# Nanobody variants against a Chromobacterium phage tail protein

Target, a phage tail protein from Chromobacterium (possibly one domain of it): MNQTVKLTSAITLNGVKTDTMTMREPTVGDQLSARKVAGADDGEYELHMFASVLGCAPSDLHQLTMFDYAELQKAWFRLVSRDESAGGEPR

Starting design, a 126-residue nanobody (VHH): QVQLVESGGGLVQAGGSLRLSCAASGNDFSMKLVGWYRQTPGSQRELVATIMIFGGSDAGNTNYVDSVKGRFTISGDNAKNTVYLQMSSLKPEDTAVYYCNLKAMKPGRLELYDYWGQGTQVTVSS

Predicted starting complex, target first:
């Protein structure tokens, strides 16, 4: 399951202007790696988690406006709050 | 610690209406998914409706199971930290215990919180 985010202000990734980012579902491995780097710093942890699932470097995300960063936080919530029974799937 | 208090259940004749309320105390989350579920004895708890709310908005993205579309409406009242399920054109098959579920998250914390209410009985007589 993916979440696509349209940025209101494009950022540069590897020399290319980008206004659309796709967030994949996070894994336990992502969590462990991000927490290892961030330690107890929750902001650094979040930044590393987002970078992992977006497929970019944490420093790339420094280019985001605070508005666009909040849209990434919403996309993350959509990914992790998903109930397997939601959307009418047979049980 | 968040507590969910459901209210508005009861006995109603077929074709009638009820409004269920789910009030959350101690809620300071800016990202919320509130769901109404229902369960009859011997069956699994089934989803009825959801509303996803960001920030202080009363409006949110809603979803309904097919069996209640057009009859039930989920809505929020941010000032009261309350989500409602307006049930209309009630049928005997709507008889169940209705549960409120809150999934929530704070920005900057990637921990998903998951809370359940104790349930409220809805009984629709023919």

The site was largely helical. The target's Phe77 lay among side chains from all three CDRs, with Lys74, Arg78 and Ser81 around it, while CDR3 also reached Tyr45, Glu46, Met49 and Trp76. Numbering is sequential along each chain and follows no antibody scheme.

All structures and binding effects here were computed, and none was measured. Each variant was built on and compared with the parent, the best design at that point.

## 1. L112Y

The binder's Leu112, in CDR3, rested against the target's Phe77 and Ser81. In the prediction, the L112Y mutant looked like a large step backward. It could not be placed reliably on the target, so no contacts explained the loss. The starting design remained the parent.

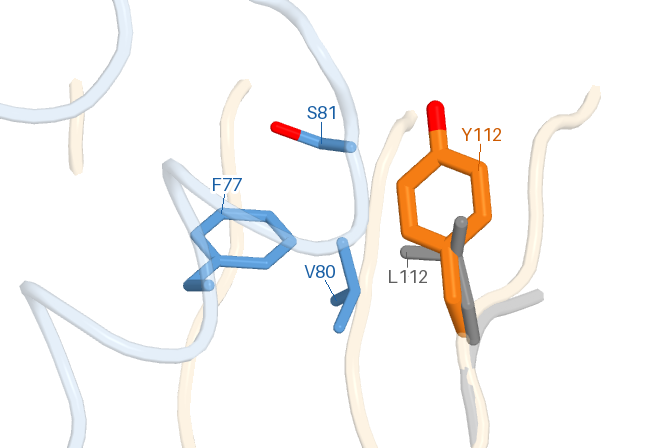
L112Y near the target's Phe77, Val80 and Ser81, with the old side chain in gray, the new one in orange and target residues in blue. Each close-up shows one of several predicted models, with close polar atoms joined by dashes; only those that persist from model to model count as bonds in the text.

## 2. M52E + G108H

The binder's Met52 (CDR2) lay against the target's Phe77 and Arg78, and its Gly108 (CDR3) made a backbone hydrogen bond to the target's Glu46. This variant was predicted to bind more strongly than the parent, and replaced it.

Glu52 left Phe77 and formed a salt bridge with Arg78. His108 kept the backbone bond, added another hydrogen bond to Glu46 and touched the target's Asp42. The pose shifted, bringing the binder's Met31, Asp58 and Arg109 to the target's Gln73, Lys74 and Asp42, respectively. Both mutations supplied polar partners for charged residues, so either or both may have helped.

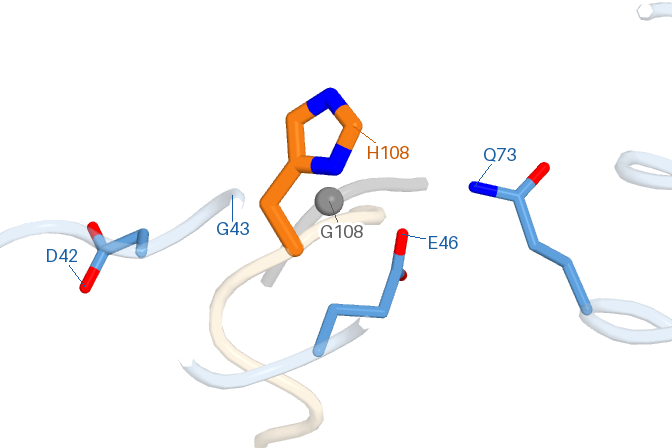
G108H beside the target's Asp42, Gly43, Glu46 and Gln73.

## 3. R109S

The binder's Arg109 (CDR3) leaned on the target's Asp42 without forming a salt bridge. R109S was a likely improvement by computation, and was carried forward.

Ser109 still touched Asp42, and the binder's framework Tyr37 reached the target's Asp83. The Asp58 salt bridge was lost, as were Leu112's contacts with the target's Phe77 and Ser81. Serine may have offered the same contact without the cost of ordering a long, flexible side chain near the target's like-charged Arg35.

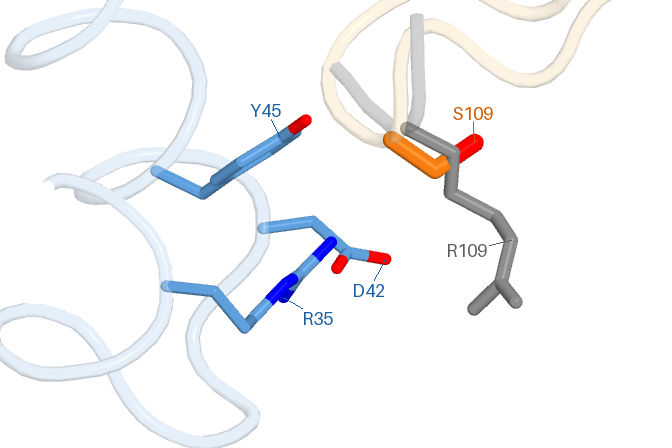
R109S with the target's Arg35, Asp42 and Tyr45.

## 4. L33E + F54L

The binder's Leu33 (CDR1) and Phe54 (CDR2) both met the target's Phe77, and Phe54 also lay along its Lys74. The modelled mutant looked like a major step backward and was dropped.

Both replacements kept those partners, but the pose moved, and the binder's Met31 and Tyr37 lost the target's Phe77 and Asp83. A carboxylate against a hydrophobic ring could have been costly, as could the loss of an aromatic face at 54.

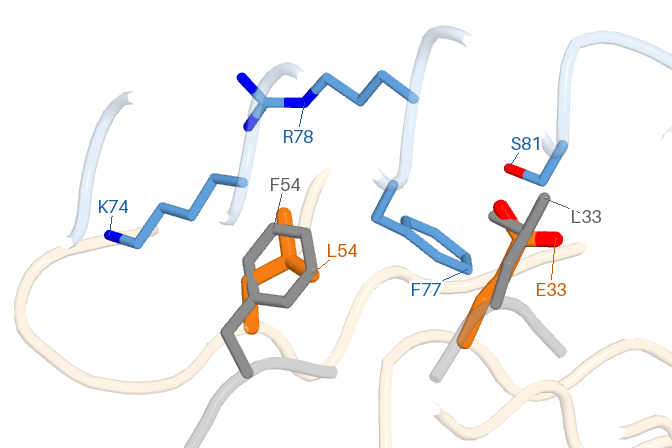
F54L and L33E among the target's Lys74, Phe77, Arg78 and Ser81.

## 5. K32L + H108S

The binder's Lys32 (CDR1) only grazed the target's Phe77, while His108 touched the target's Asp42 and hydrogen-bonded to its Glu46. The variant was expected to bind far less strongly than the parent.

Leu32 stayed peripheral. Ser108 retained Asp42 and the backbone bond but lost the additional hydrogen bond to Glu46, perhaps because it was too short. That was a plausible cause, though K32L could also have contributed.

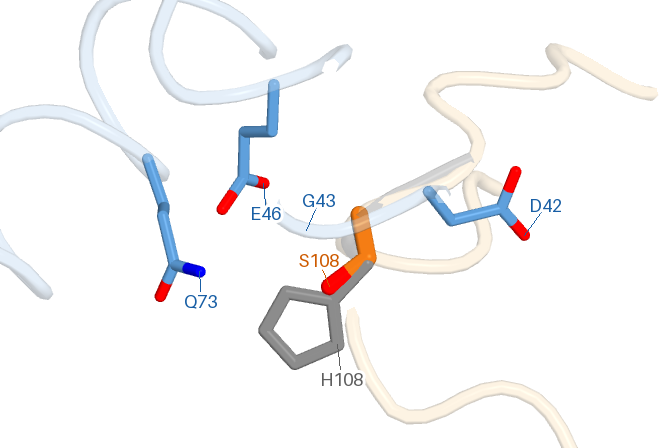
H108S near the target's Asp42, Gly43, Glu46 and Gln73.

## 6. H108G + S109R

These mutations restored two starting residues in CDR3, where His108 bonded to the target's Glu46 and both it and Ser109 touched the target's Asp42. The pair was a predicted setback.

Gly108 kept only the backbone bond, and Arg109 merely brushed the target's Asp42 and Tyr45. Since M52E was still present, the comparison suggested that the two CDR3 side chains were jointly useful at this acidic patch.

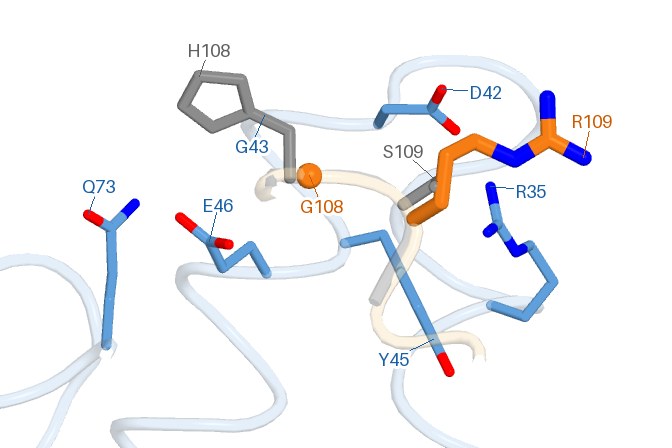
H108G and S109R with the target's Arg35, Asp42, Gly43, Tyr45, Glu46 and Gln73.

## 7. K103N + L110F

In CDR3, Lys103 touched the target's Ser81, and Leu110 nestled among the target's Tyr45, Glu46, Met49, Phe50 and Trp76. As modelled, the mutant looked much worse than the parent.

Asn103 no longer reached Ser81. Phe110 had the same neighbors as leucine, but the binder's Ser109 and Tyr37 lost the target's Asp42 and Asp83. The ring may have crowded this mostly hydrophobic pocket, or the shorter residue at 103 may have removed support.

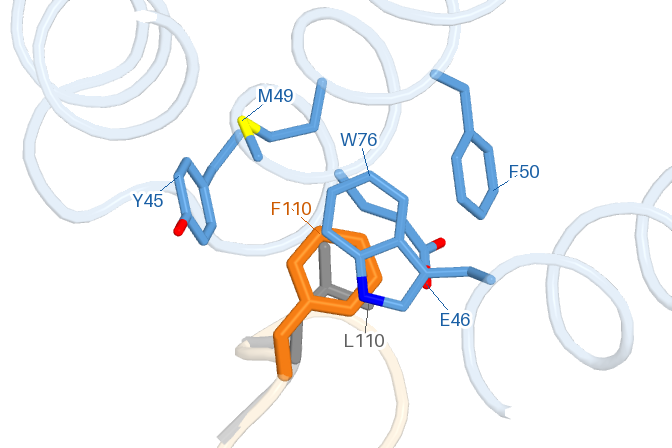
L110F among the target's Tyr45, Glu46, Met49, Phe50 and Trp76.

## 8. E52I + A104R

The binder's Glu52 was paired with the target's Arg78, and Ala104 (CDR3) hardly met the target's Phe77. It seemed from the prediction that this variant would bind much more weakly than the parent.

Ile52 touched Phe77 and Arg78, much as the original methionine had, and Arg104 remained marginal. Hydrophobic contact probably failed to make up for the salt bridge, although the added positive charge at 104 could also have hurt.

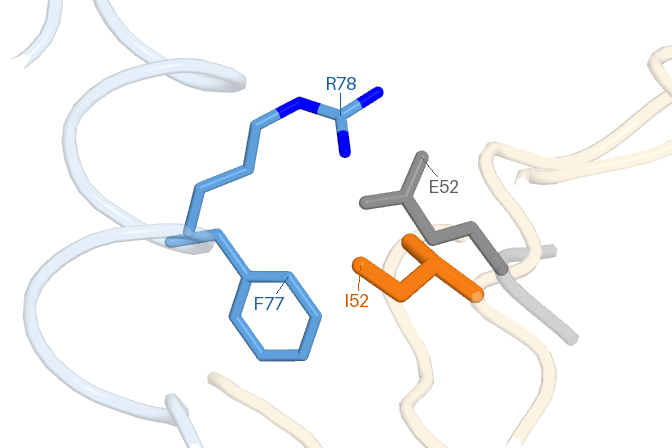
E52I beside the target's Phe77 and Arg78.

## 9. S109Y

The binder's Ser109 sat against the target's Asp42. S109Y was computed to be a severe setback.

Tyr109 also touched Asp42, and the binder's Leu112 regained the target's Phe77 and Ser81, so the contacts did not explain the result. Together with the arginine comparison, it suggested that bulk was unwelcome at 109.

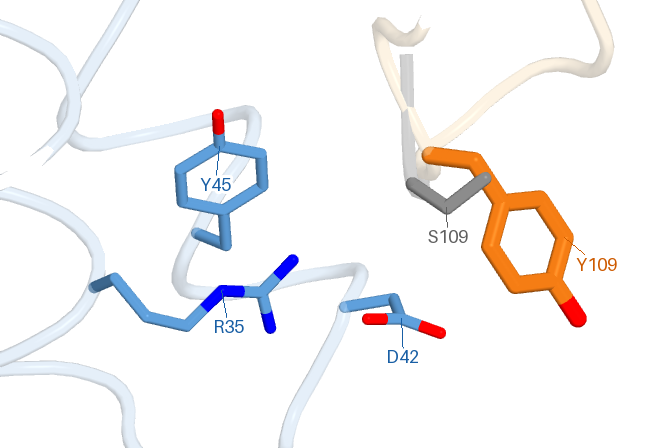
S109Y near the target's Arg35, Asp42 and Tyr45.

## 10. F54A + H108G

The binder's Phe54 covered the target's Lys74 and Phe77, while His108 engaged the target's Asp42 and Glu46. The mutant looked like a big step backward in the computation.

Ala54 reached only Lys74, Gly108 kept just its backbone bond, and neighboring Ser109 came away from Asp42. Trimming both side chains presumably weakened both patches, in unknown proportions.

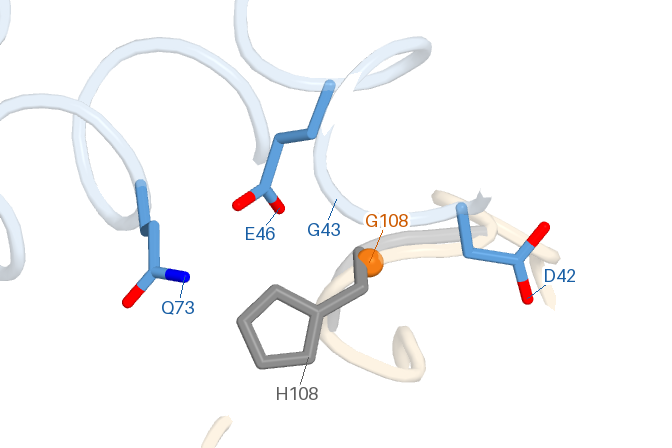
H108G with the target's Asp42, Gly43, Glu46 and Gln73.

## 11. F54D + H108R

Here charged residues replaced the binder's Phe54, next to the target's Lys74 and Phe77, and His108, next to its Asp42 and Glu46. The variant was predicted to bind far less strongly than the parent.

Asp54 formed a salt bridge with Lys74, and Arg108 formed one with Glu46. However, position 54 lost Phe77. Exposed ion pairs compete with water, and these apparently could not replace what the two rings had provided.

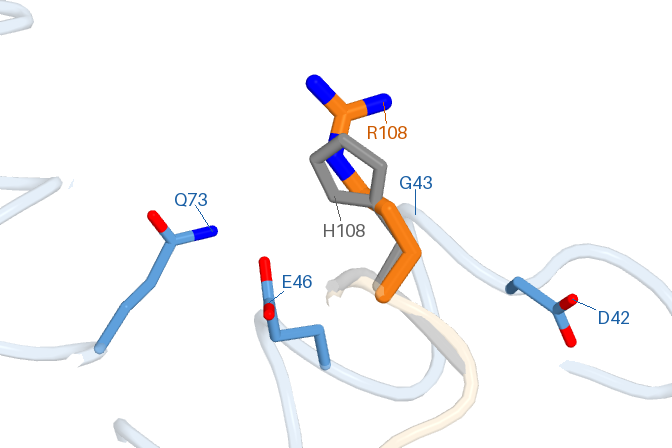
H108R beside the target's Asp42, Gly43, Glu46 and Gln73.

## 12. F54P + P107E

The binder's Phe54 rested on the target's Lys74 and Phe77, whereas Pro107 (CDR3) only skimmed the target's Glu46 and Gln73. The pair was likely a large setback, according to the modelling.

Neither new residue held a lasting contact, and the pose shifted. Besides removing the aromatic ring, introducing one proline and removing another may have reshaped both loops.

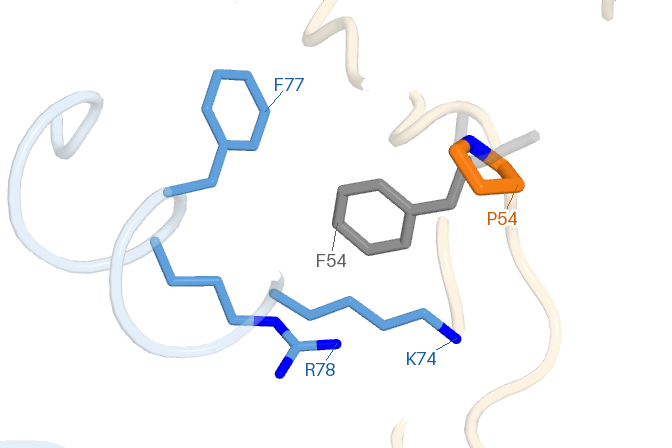
F54P near the target's Lys74, Phe77 and Arg78.

## 13. P107K + H108S

The binder's Pro107 lay at the fringe of the target's Glu46 and Gln73, beside His108 and its hydrogen bonds to Glu46. The predicted mutant looked far poorer than the parent.

Lys107 found no stable partner, Ser108 lost even the backbone bond, and Ser109 left the target's Asp42. Because serine had kept that bond in variant 5, the proline may have helped hold this turn in shape.

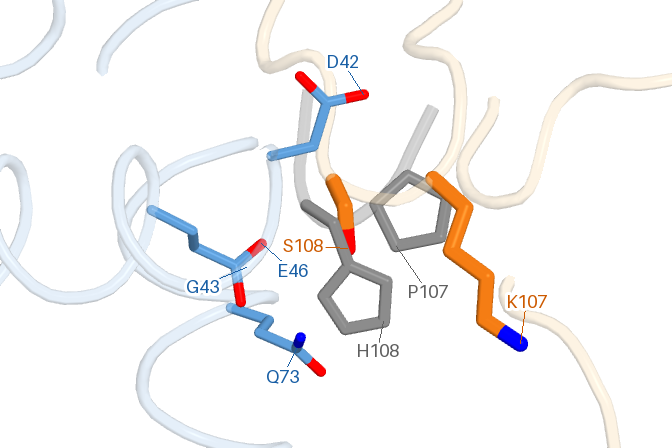
H108S and P107K with the target's Asp42, Gly43, Glu46 and Gln73.

## 14. F54Q + K103I

The binder's Phe54 contacted the target's Lys74 and Phe77, and Lys103 contacted the target's Ser81. This variant was expected to bind much less strongly than the parent. Its placement was too uncertain for contacts to be read, so neither mutation could be singled out.

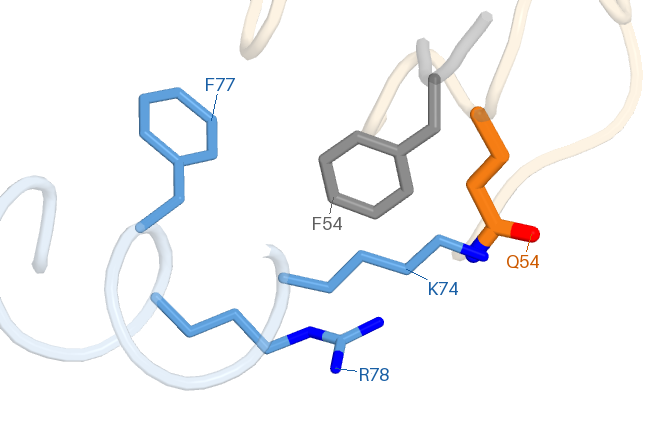
F54Q, with the variant laid onto the parent's pose, near the target's Lys74, Phe77 and Arg78.

## 15. K32V + S109D

The binder's Lys32 made only slight contact with the target's Phe77, and Ser109 adjoined the target's Asp42. K32V + S109D was a computed setback.

Val32 remained at the margin, while Asp109 put a negative charge close to Asp42. Repulsion was a reasonable explanation, though the mutation at 32 was not tested separately.

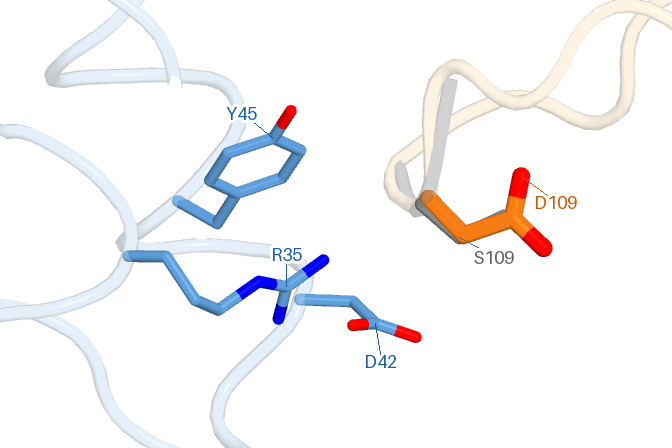
S109D beside the target's Arg35, Asp42 and Tyr45.

## 16. F54Y + L112Y

The binder's Phe54 lay over the target's Lys74 and Phe77, and in this parent Leu112 touched the target's Val80. In the prediction, the mutant looked like an improvement, and it became the parent.

Tyr54 preserved the ring and its partners, while Tyr112 spanned Phe77, Val80 and Ser81. The binder's Leu33 and Glu52 also reached the target's Arg91, the latter by a salt bridge, and framework Leu47 met the target's Ala86. Broader coverage of the helix may have helped. L112Y alone had fared badly in variant 1, so its effect apparently depended on F54Y, the earlier mutations or both.

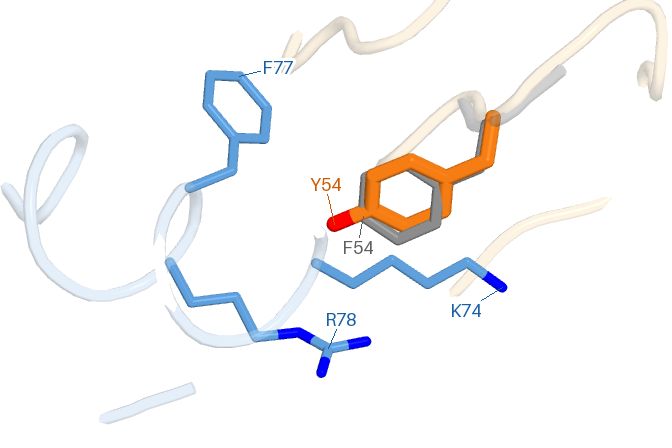
F54Y with the target's Lys74, Phe77 and Arg78.

## 17. K32F + H108R

The binder's Lys32 still just brushed the target's Phe77, and His108 still engaged the target's Asp42 and Glu46. The variant was predicted to bind far more weakly than the new parent.

Phe32 added no substantial contact, and the adjacent Met31 lost the target's Lys74. Arg108 again traded a hydrogen bond to Glu46 for a salt bridge. Compact histidine may have fitted better, but arginine was never tested alone.

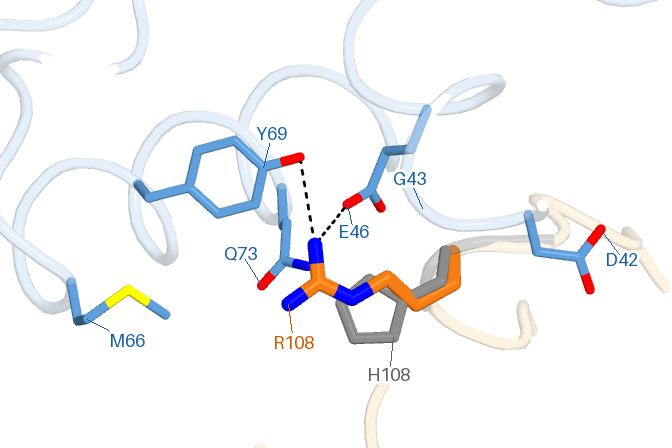
H108R among the target's Asp42, Gly43, Glu46, Met66, Tyr69 and Gln73.

## 18. Y54S

The binder's Tyr54 lay against the target's Lys74 and Phe77. Y54S was a large predicted setback and was not kept.

Ser54 lost Phe77 and scarcely reached Lys74. This single mutation indicated that a hydroxyl could not stand in for the ring, in keeping with every earlier non-aromatic replacement at 54.

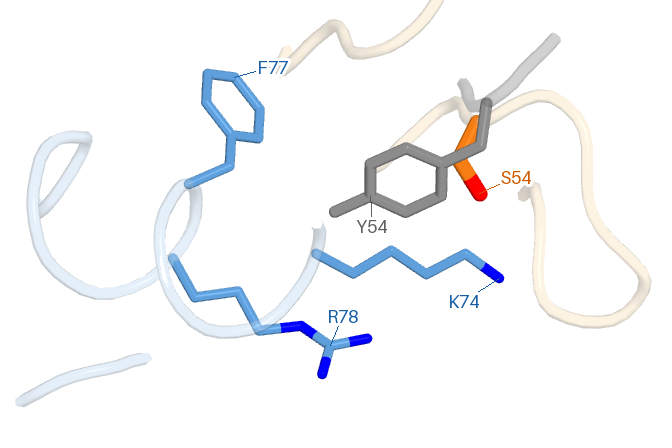
Y54S near the target's Lys74, Phe77 and Arg78.

## The resulting design

The best design was variant 16, carrying M52E + F54Y + G108H + R109S + L112Y: QVQLVESGGGLVQAGGSLRLSCAASGNDFSMKLVGWYRQTPGSQRELVATIEIYGGSDAGNTNYVDSVKGRFTISGDNAKNTVYLQMSSLKPEDTAVYYCNLKAMKPHSLEYYDYWGQGTQVTVSS

It was predicted to bind far better than the starting design, with a confidently modelled interface. Its framework also met the target's loop region, where the binder's Tyr37 hydrogen-bonded to Asp83 and its Lys69 paired with Glu89, although the binder's like-charged Asp66 lay close to Glu89 too.

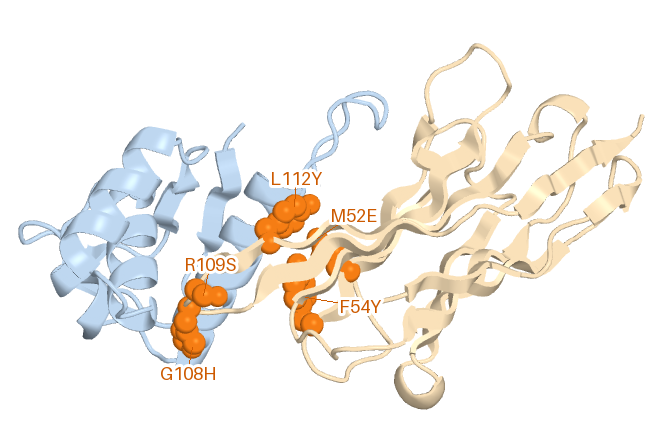
The final complex, with the target in pale blue, the binder in pale orange and side chains that differ from the start as orange spheres.

## What the target wanted from a binder

The predictions favored hydrophobic cover around the target's Phe77, supplied by the binder's Met31, Leu33, Met105 and, most clearly, an aromatic ring at 54. Tyrosine at 112 extended that cover, but was favored only alongside other mutations. Leu110 occupied the pocket by the target's Met49 and Trp76, and Lys103 reached the target's Ser81; replacements at either were tested only in pairs, and none was favored.

At the charged edges, the predictions favored glutamate at 52 facing the target's Arg78 and Arg91, histidine at 108 bonding to its Glu46, and small, neutral serine at 109 beside its Asp42. They argued against non-aromatic residues at 54, bulk at 109 and, less certainly, an acid at 33 or 109 or the loss of Pro107. A new salt bridge was not enough for a predicted gain when it came at the expense of a well-placed ring.